User: This phosphatase from Roseibacillus persicicus presents a small helical alanine to a nanobody's aromatic side chains. What surrounds it?

The target sequence: MKAPITNCYIVEPGKLIAGEYPRDLEEESSQKKIDSLLAAGVSLFLDLTEEGEGRNPLLPYTHLIREATHQRLPIPDVSTPRNQAEAARILDVIDGAIAKDETVYVHCWGGIGRTGTIVGCWLARHHGGGSAGYTRLQQIWKTCPKSATRDSPETAAQRQFVKDWPAGQ

The starting nanobody, numbered sequentially: QVQLQESGGGLVQAGGSLRLSCAASGTTFGVLADGWYRQAPGKQREWVAGILSSGKAYYADFVKGRFTISRDNAKNTVFLQMNSLKPEDTAVYYCNRKLRTGGGVSSPWGKGTQVTVSS

Modelled complex:
Amino acid sequence: MKAPITNCYIVEPGKLIAGEYPRDLEEESSQKKIDSLLAAGVSLFLDLTEEGEGRNPLLPYTHLIREATHQRLPIPDVSTPRNQAEAARILDVIDGAIAKDETVYVHCWGGIGRTGTIVGCWLARHHGGGSAGYTRLQQIWKTCPKSATRDSPETAAQRQFVKDWPAGQ
Amino acid sequence: QVQLQESGGGLVQAGGSLRLSCAASGTTFGVLADGWYRQAPGKQREWVAGILSSGKAYYADFVKGRFTISRDNAKNTVFLQMNSLKPEDTAVYYCNRKLRTGGGVSSPWGKGTQVTVSS
């Protein structure tokens, strides 16, 4: 599977792409990275990071996304969503965008923990519940280079959150 | 209501060339990006190339240097020039247009055109 930038992966072609925070330190190289996602059809950047996250604030990228939109739905780092209802609202935003023919790029900082949690739940919703969703996530995750050294989702709690997801929810 | 129709696929020997066309009907106003994708049997559809409204073109690593995406706005047509074809390029090729509308985005797909590369 060939992704538009390094450290991202295609969850569902034309609908959902997932990965790491879509910029680096330099403006020009960050614009090229964003443009690659736009050329692959991304029209909504769904940002799971918290504003001001970390010891140094993340560099913004919203000035680079041209006509696409940015929406922040934050999950604290290394955590699950507060409950299944909160996660379901995030999934509803993804599905609402897809229903409007948007292509969504969902990301956190590393594209591993929070992103894997949301992608896993999304797959669970659409593919028969948490066990099936988790299995699909593992197959898709192998297409991301970070899978060589990292598991997704990142923590045992995040992995269990996905496995517990009821079908169709 | 944009519709897309791919053409130009076929059977070609390794090392050969094909030019795929994607004819779009409807308005060119609001086009954000056009892209080519491919799907081999039993595999997930994968992005091949994209072209932004600015005319900037981007390519997946596996096709860079062999394929060229272009767009003719007067003919409302997107092209994929494929050179130095390899058997692993065998797939159904699809075009996709991302179009800004009044309240959202329209993202029609073509029906696909078969490319078969024999060794």

Model: That alanine, target A39, meets binder W47, L52 and Y58. Nearby, CDR3 reaches the target's acidic D101 and E102. All structures and binding changes here are computed, not measured.

User: In CDR3, T101 has no steady contact, V105 rests on target S43, D101 and E102, and S106 grazes D101. True or false: T101→R + V105→A + S106→A is predicted to outperform the start.

Model: True, by a wide margin, so it becomes the baseline. The new residues only brush target D101 or E102, and binder R100 loses a hydrogen bond. However, binder L32 gains target G41 and S43, and A33 gains A39. Less bulk at 105 may let CDR1 settle, though no substitution is isolated.

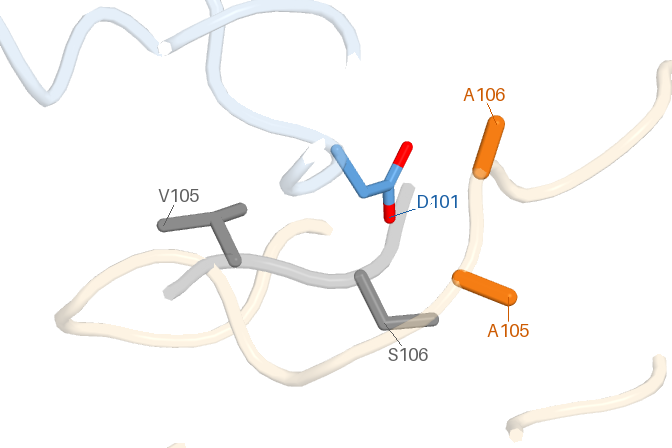
V105→A + S106→A beside target D101, with old side chains gray, new ones orange and the target blue. Throughout, dashed lines are the polar contacts of just the one model drawn; the description keeps to bonds found in a majority of the models.

User: G50 grazes target A39, S107's backbone bonds to D101, and K98 forms a salt bridge with D101 and hydrogen bonds with G14 and T103. Is predicted binding worse or better with G50→V + K98→L + S107→R?

Model: Much worse, most likely. No reliable pose emerges. Leucine cannot supply lysine's charge or side-chain hydrogen bonds, which is one possible cause.

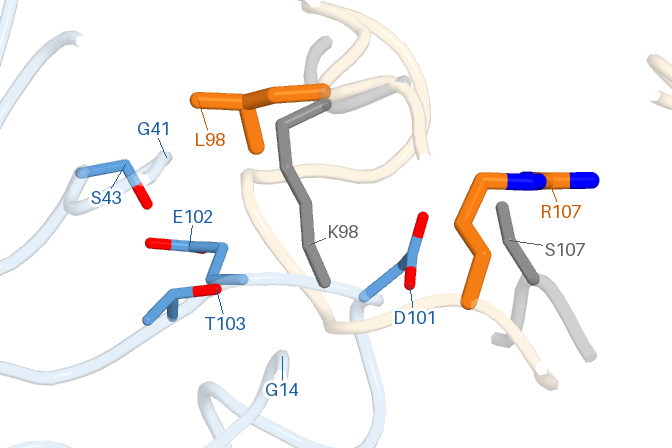
K98→L + S107→R near target G14, D101 and T103.

User: L32 in CDR1 lies against target G41 and S43. Y58 in CDR2 hydrogen-bonds to target D35 and covers S36 and A39. Does L32→D + Y58→I enhance modelled binding?

Model: No, it reduces it sharply, leaving the pose uncertain. Charging a packed position and removing the tyrosine's ring and hydroxyl could both hurt.

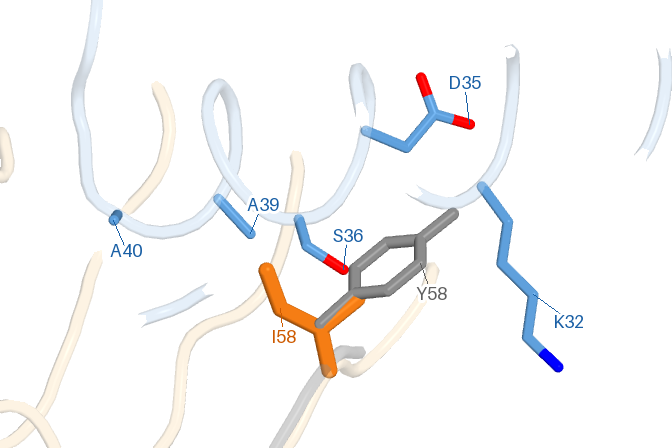
Y58→I near target D35, S36 and A39.

User: L99 and G102 have no steady contacts, and A105 grazes target D101. True or false: L99→V + G102→A + A105→V should beat the baseline.

Model: False, it is predicted to fall far short. V105 reaches target E102, but the CDR1 contacts gained earlier disappear. This supports the idea that valine at 105 hinders CDR1's fit.

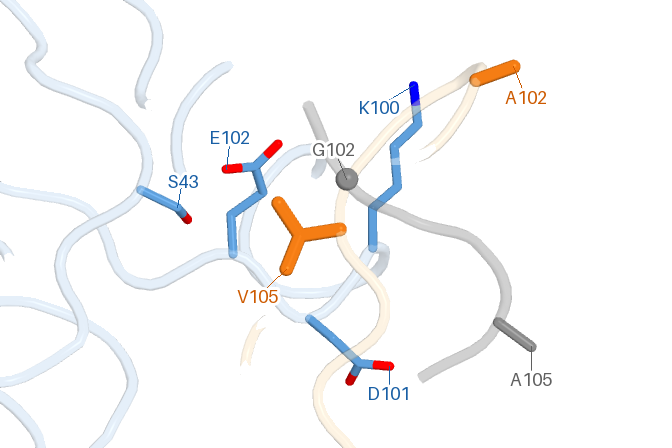
A105→V + G102→A near target S43, D101 and E102.

User: L32 sits on target G41 and S43, while D34 brushes A39 and G104 brushes K100. Which way does the prediction go with L32→Q + D34→Y + G104→K?

Model: Far worse, with no dependable pose. Tyrosine may crowd the helix, and the new lysine may repel target K100.

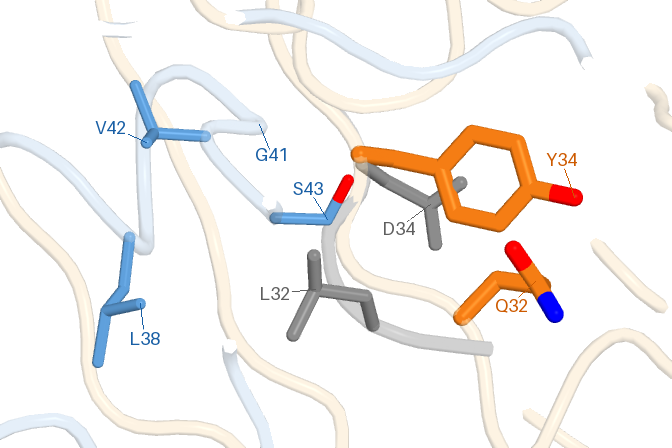
L32→Q + D34→Y near target L38, G41 and S43.

User: L32 has those same partners, and K98 bonds to target G14, D101 and T103. Does L32→P + K98→R improve computed binding?

Model: No, it drops steeply and the placement is unclear. Arginine keeps the charge but may fit poorly, or proline may distort CDR1.

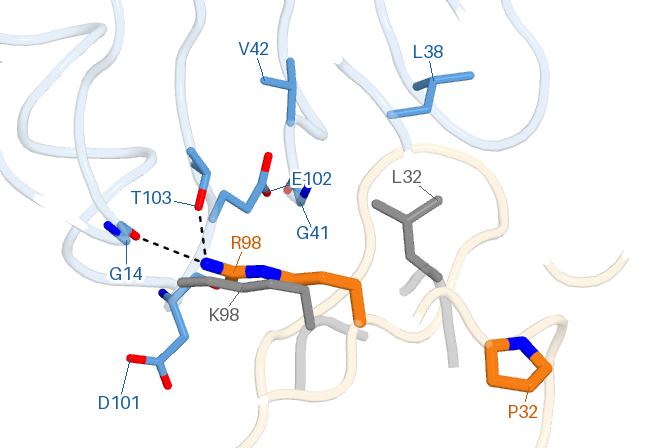
L32→P + K98→R near target G14, G41 and D101.

User: S54 in CDR2 has no steady partner, and A106 grazes target D101. True or false: S54→R + A106→S is expected to outperform the baseline.

Model: True, and both carry forward. R54 forms salt bridges with target D35 and E67, while the restored S106 packs against D101 and bonds to it through the backbone. These gains plausibly outweigh R54's closeness to positive target R66 and some lost framework contacts.

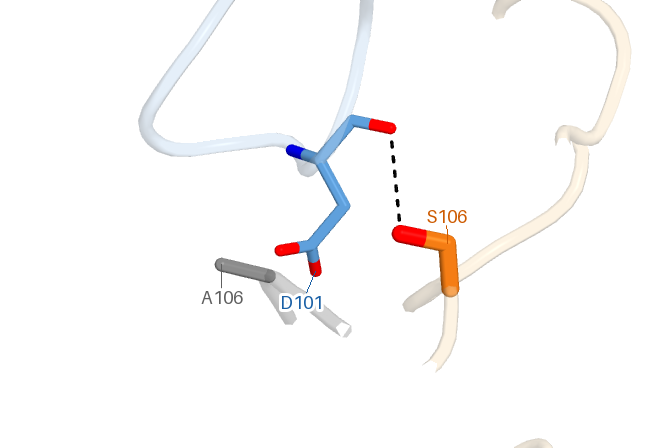
A106→S beside target D101.

User: L52 in CDR2 covers target D35, L38 and A39, and K98 hydrogen-bonds to G14, D101 and T103. Is L52→I + K98→F predicted to bind worse or better?

Model: Much worse. I52 keeps leucine's partners. F98 lies against target G14, A40 and G41 but makes none of lysine's hydrogen bonds, so their loss is the likelier cause.

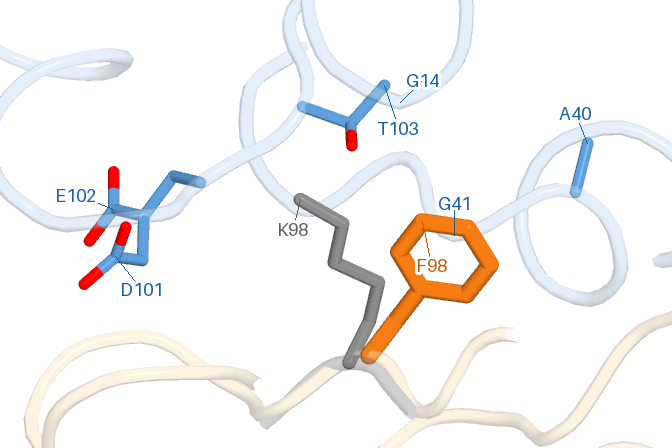
K98→F near target G14, A40, G41 and D101.

User: Y58 bonds to target D35, and K98 to G14, D101 and T103. Does Y58→R + K98→I strengthen predicted binding?

Model: No, it weakens it greatly, and no trustworthy pose results. Arginine could pair with target D35, but presumably cannot make up for losing both the ring and the lysine.

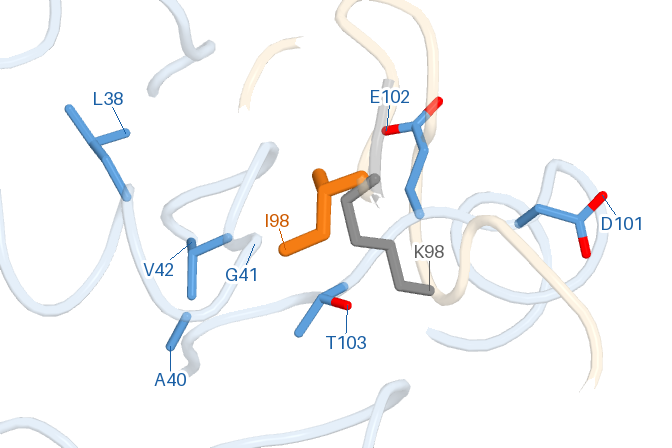
K98→I near target G41, D101 and T103.

User: F29 in CDR1 has no steady contact, and R100 in CDR3 skims target E67. True or false: F29→S + R100→Y should outperform the baseline.

Model: True, it is predicted to bind better and becomes the baseline. S29 stays clear of the target, while Y100 rests on target E67 and A68. Binder R101 now bonds to target E67's backbone, G103 bonds to K100, and L32 reaches L38. The ring may seat CDR3 better, despite lost salt bridges from R54 to target E67 and R101 to E102.

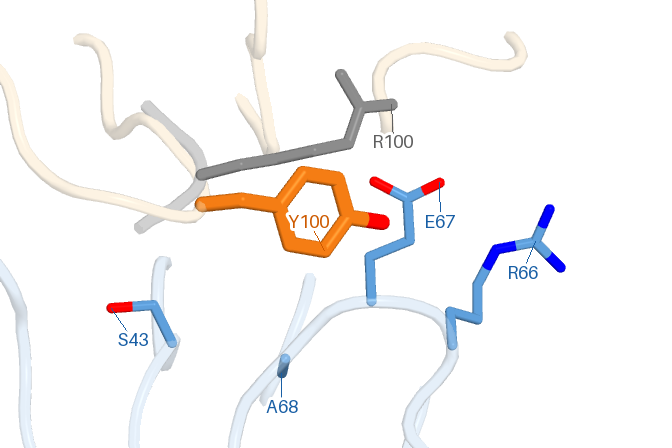
R100→Y near target E67 and A68.

User: Y100 lies on target E67 and A68, R101 bonds to E67's backbone, and G102 skims K100, D101 and E102. Is modelled binding worse or better with Y100→R + R101→T + G102→A?

Model: Far worse, most likely. R100 gains a salt bridge with target E67 and A102 meets D101, but T101 has no steady partner and G103 loses its bond. Ring packing and backbone bonds seem worth more here than that charge pair.

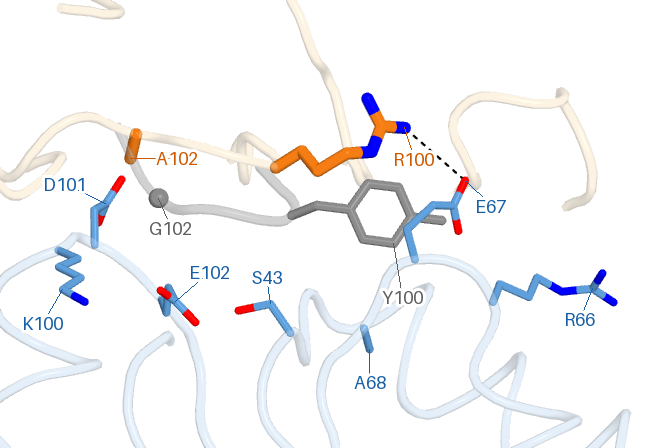
Y100→R + G102→A near target E67, A68 and D101.

User: G50 in CDR2 grazes target A39, and R101 bonds to target E67. Does G50→Y + R101→Y enhance expected binding?

Model: No, it reduces it greatly. The nanobody docks differently, with Y50 on target G96, A99 and K100, and Y101 bonding to K15. There is probably no room for a ring facing target A39.

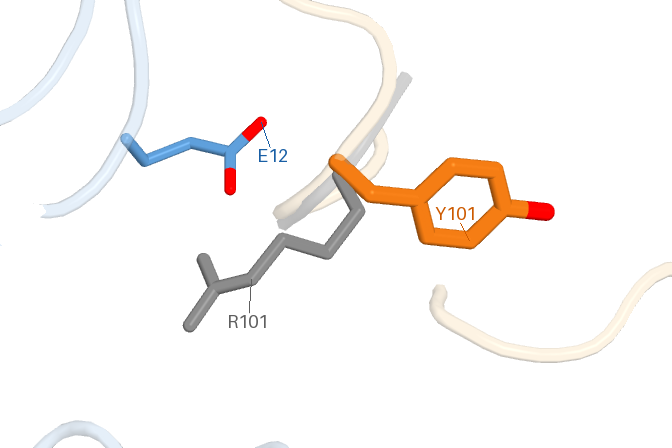
R101→Y near target E12.

User: L32 contacts target L38, G41 and S43, and S107 brushes D101. True or false: L32→I + S107→K is predicted to beat the baseline.

Model: False, it does far worse, without a credible pose. Isoleucine's earlier branching or lysine's length might spoil the fit, but the contacts don't settle it.

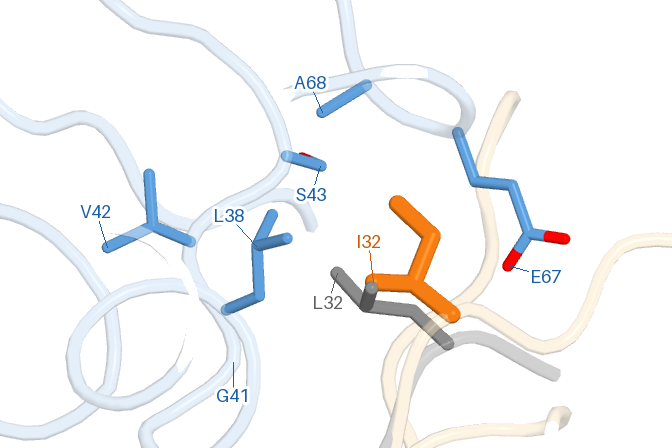
L32→I near target L38, G41 and S43.

User: R54 pairs with target D35, and A105 skims target A99 and D101. Is R54→L + A105→G expected to bind worse or better?

Model: Much worse, and the pose is unresolved. Leucine cannot keep the salt bridge, and glycine may loosen CDR3.

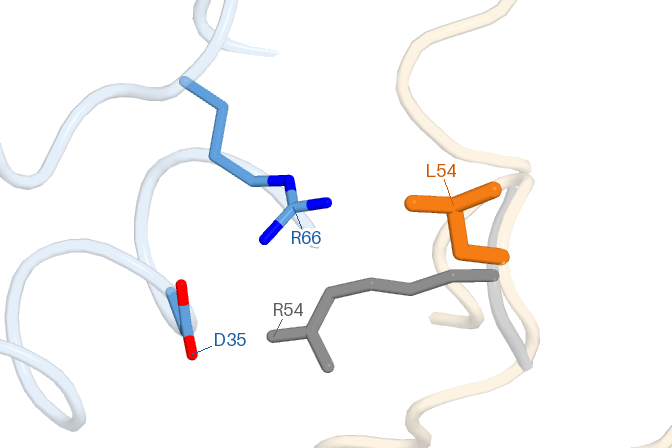
R54→L near target D35 and R66.

User: G50 lightly touches target A39, as S107 does target D101. Does G50→L + S107→K improve predicted binding?

Model: No, it falls heavily. The pose changes, putting L50 on target A99 and K100 and leaving K107 without a steady partner. Valine, tyrosine and leucine at 50 all accompany large losses, suggesting that space is tight.

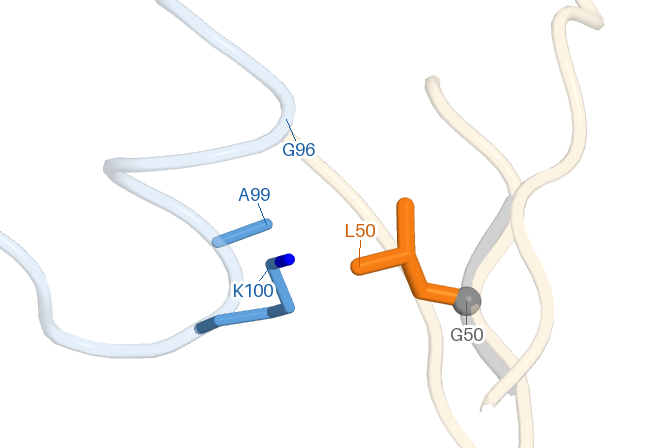
G50→L near target G96, A99 and K100.

User: In CDR3, G102 brushes target K100 through E102, and G104 brushes A99 through D101. True or false: G102→N + G104→Y should outperform the baseline.

Model: False, predicted binding is far poorer, with no convincing placement. These glycines may allow a close turn that side chains obstruct.

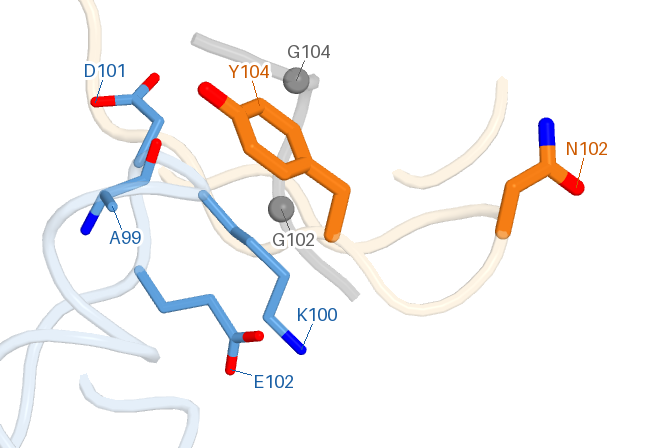
G102→N + G104→Y near target A99 through E102.

User: D34 in CDR1 grazes target A39, and L99 in CDR3 grazes target S43. Is computed binding worse or better with D34→P + L99→I?

Model: Far worse, with no reliable pose. Such light contacts explain little, though proline could disturb the nanobody's own fold.

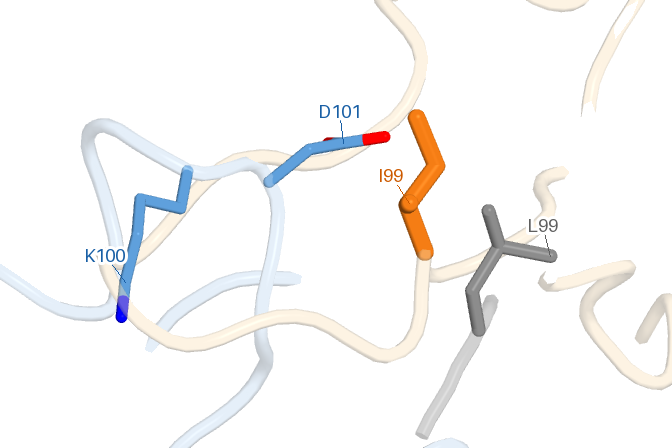
L99→I near target K100 and D101.

User: Which design is best overall?

Model: The mutant carrying F29→S + S54→R + R100→Y + T101→R + V105→A is predicted to bind far better than the start, with a confidently modelled interface.

Its sequence: QVQLQESGGGLVQAGGSLRLSCAASGTTSGVLADGWYRQAPGKQREWVAGILSRGKAYYADFVKGRFTISRDNAKNTVFLQMNSLKPEDTAVYYCNRKLYRGGGASSPWGKGTQVTVSS

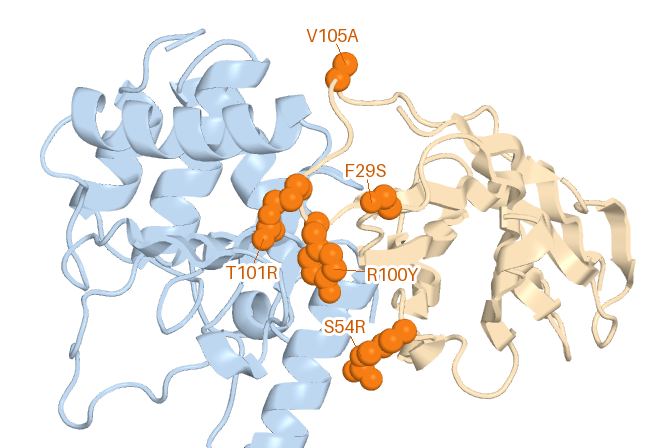
The final complex, with the target pale blue, the binder pale orange and side chains that differ from the start as orange spheres.

User: What does this target want from a binder?

Model: The predictions favor nonpolar and aromatic packing around target L38 through G41, supplied by binder L32, A33, W47, L52 and Y58, with Y37 bonding to target A40's backbone. Target D35 suits the hydroxyl of Y58 and the positive charge of R54. In CDR3, they favor lysine at 98 to link target G14, D101 and T103, tyrosine at 100 over target E67 and A68, and arginine at 101 to reach E67's backbone. Small residues from 102 through 107 appear to let the loop lie close to target A99 through D101.

They disfavor side chains at binder G50, G102 and G104, valine at 105, long positive residues at 107, and replacing L32, Y58 or K98. Every mutant combines substitutions, so each preference is an inference.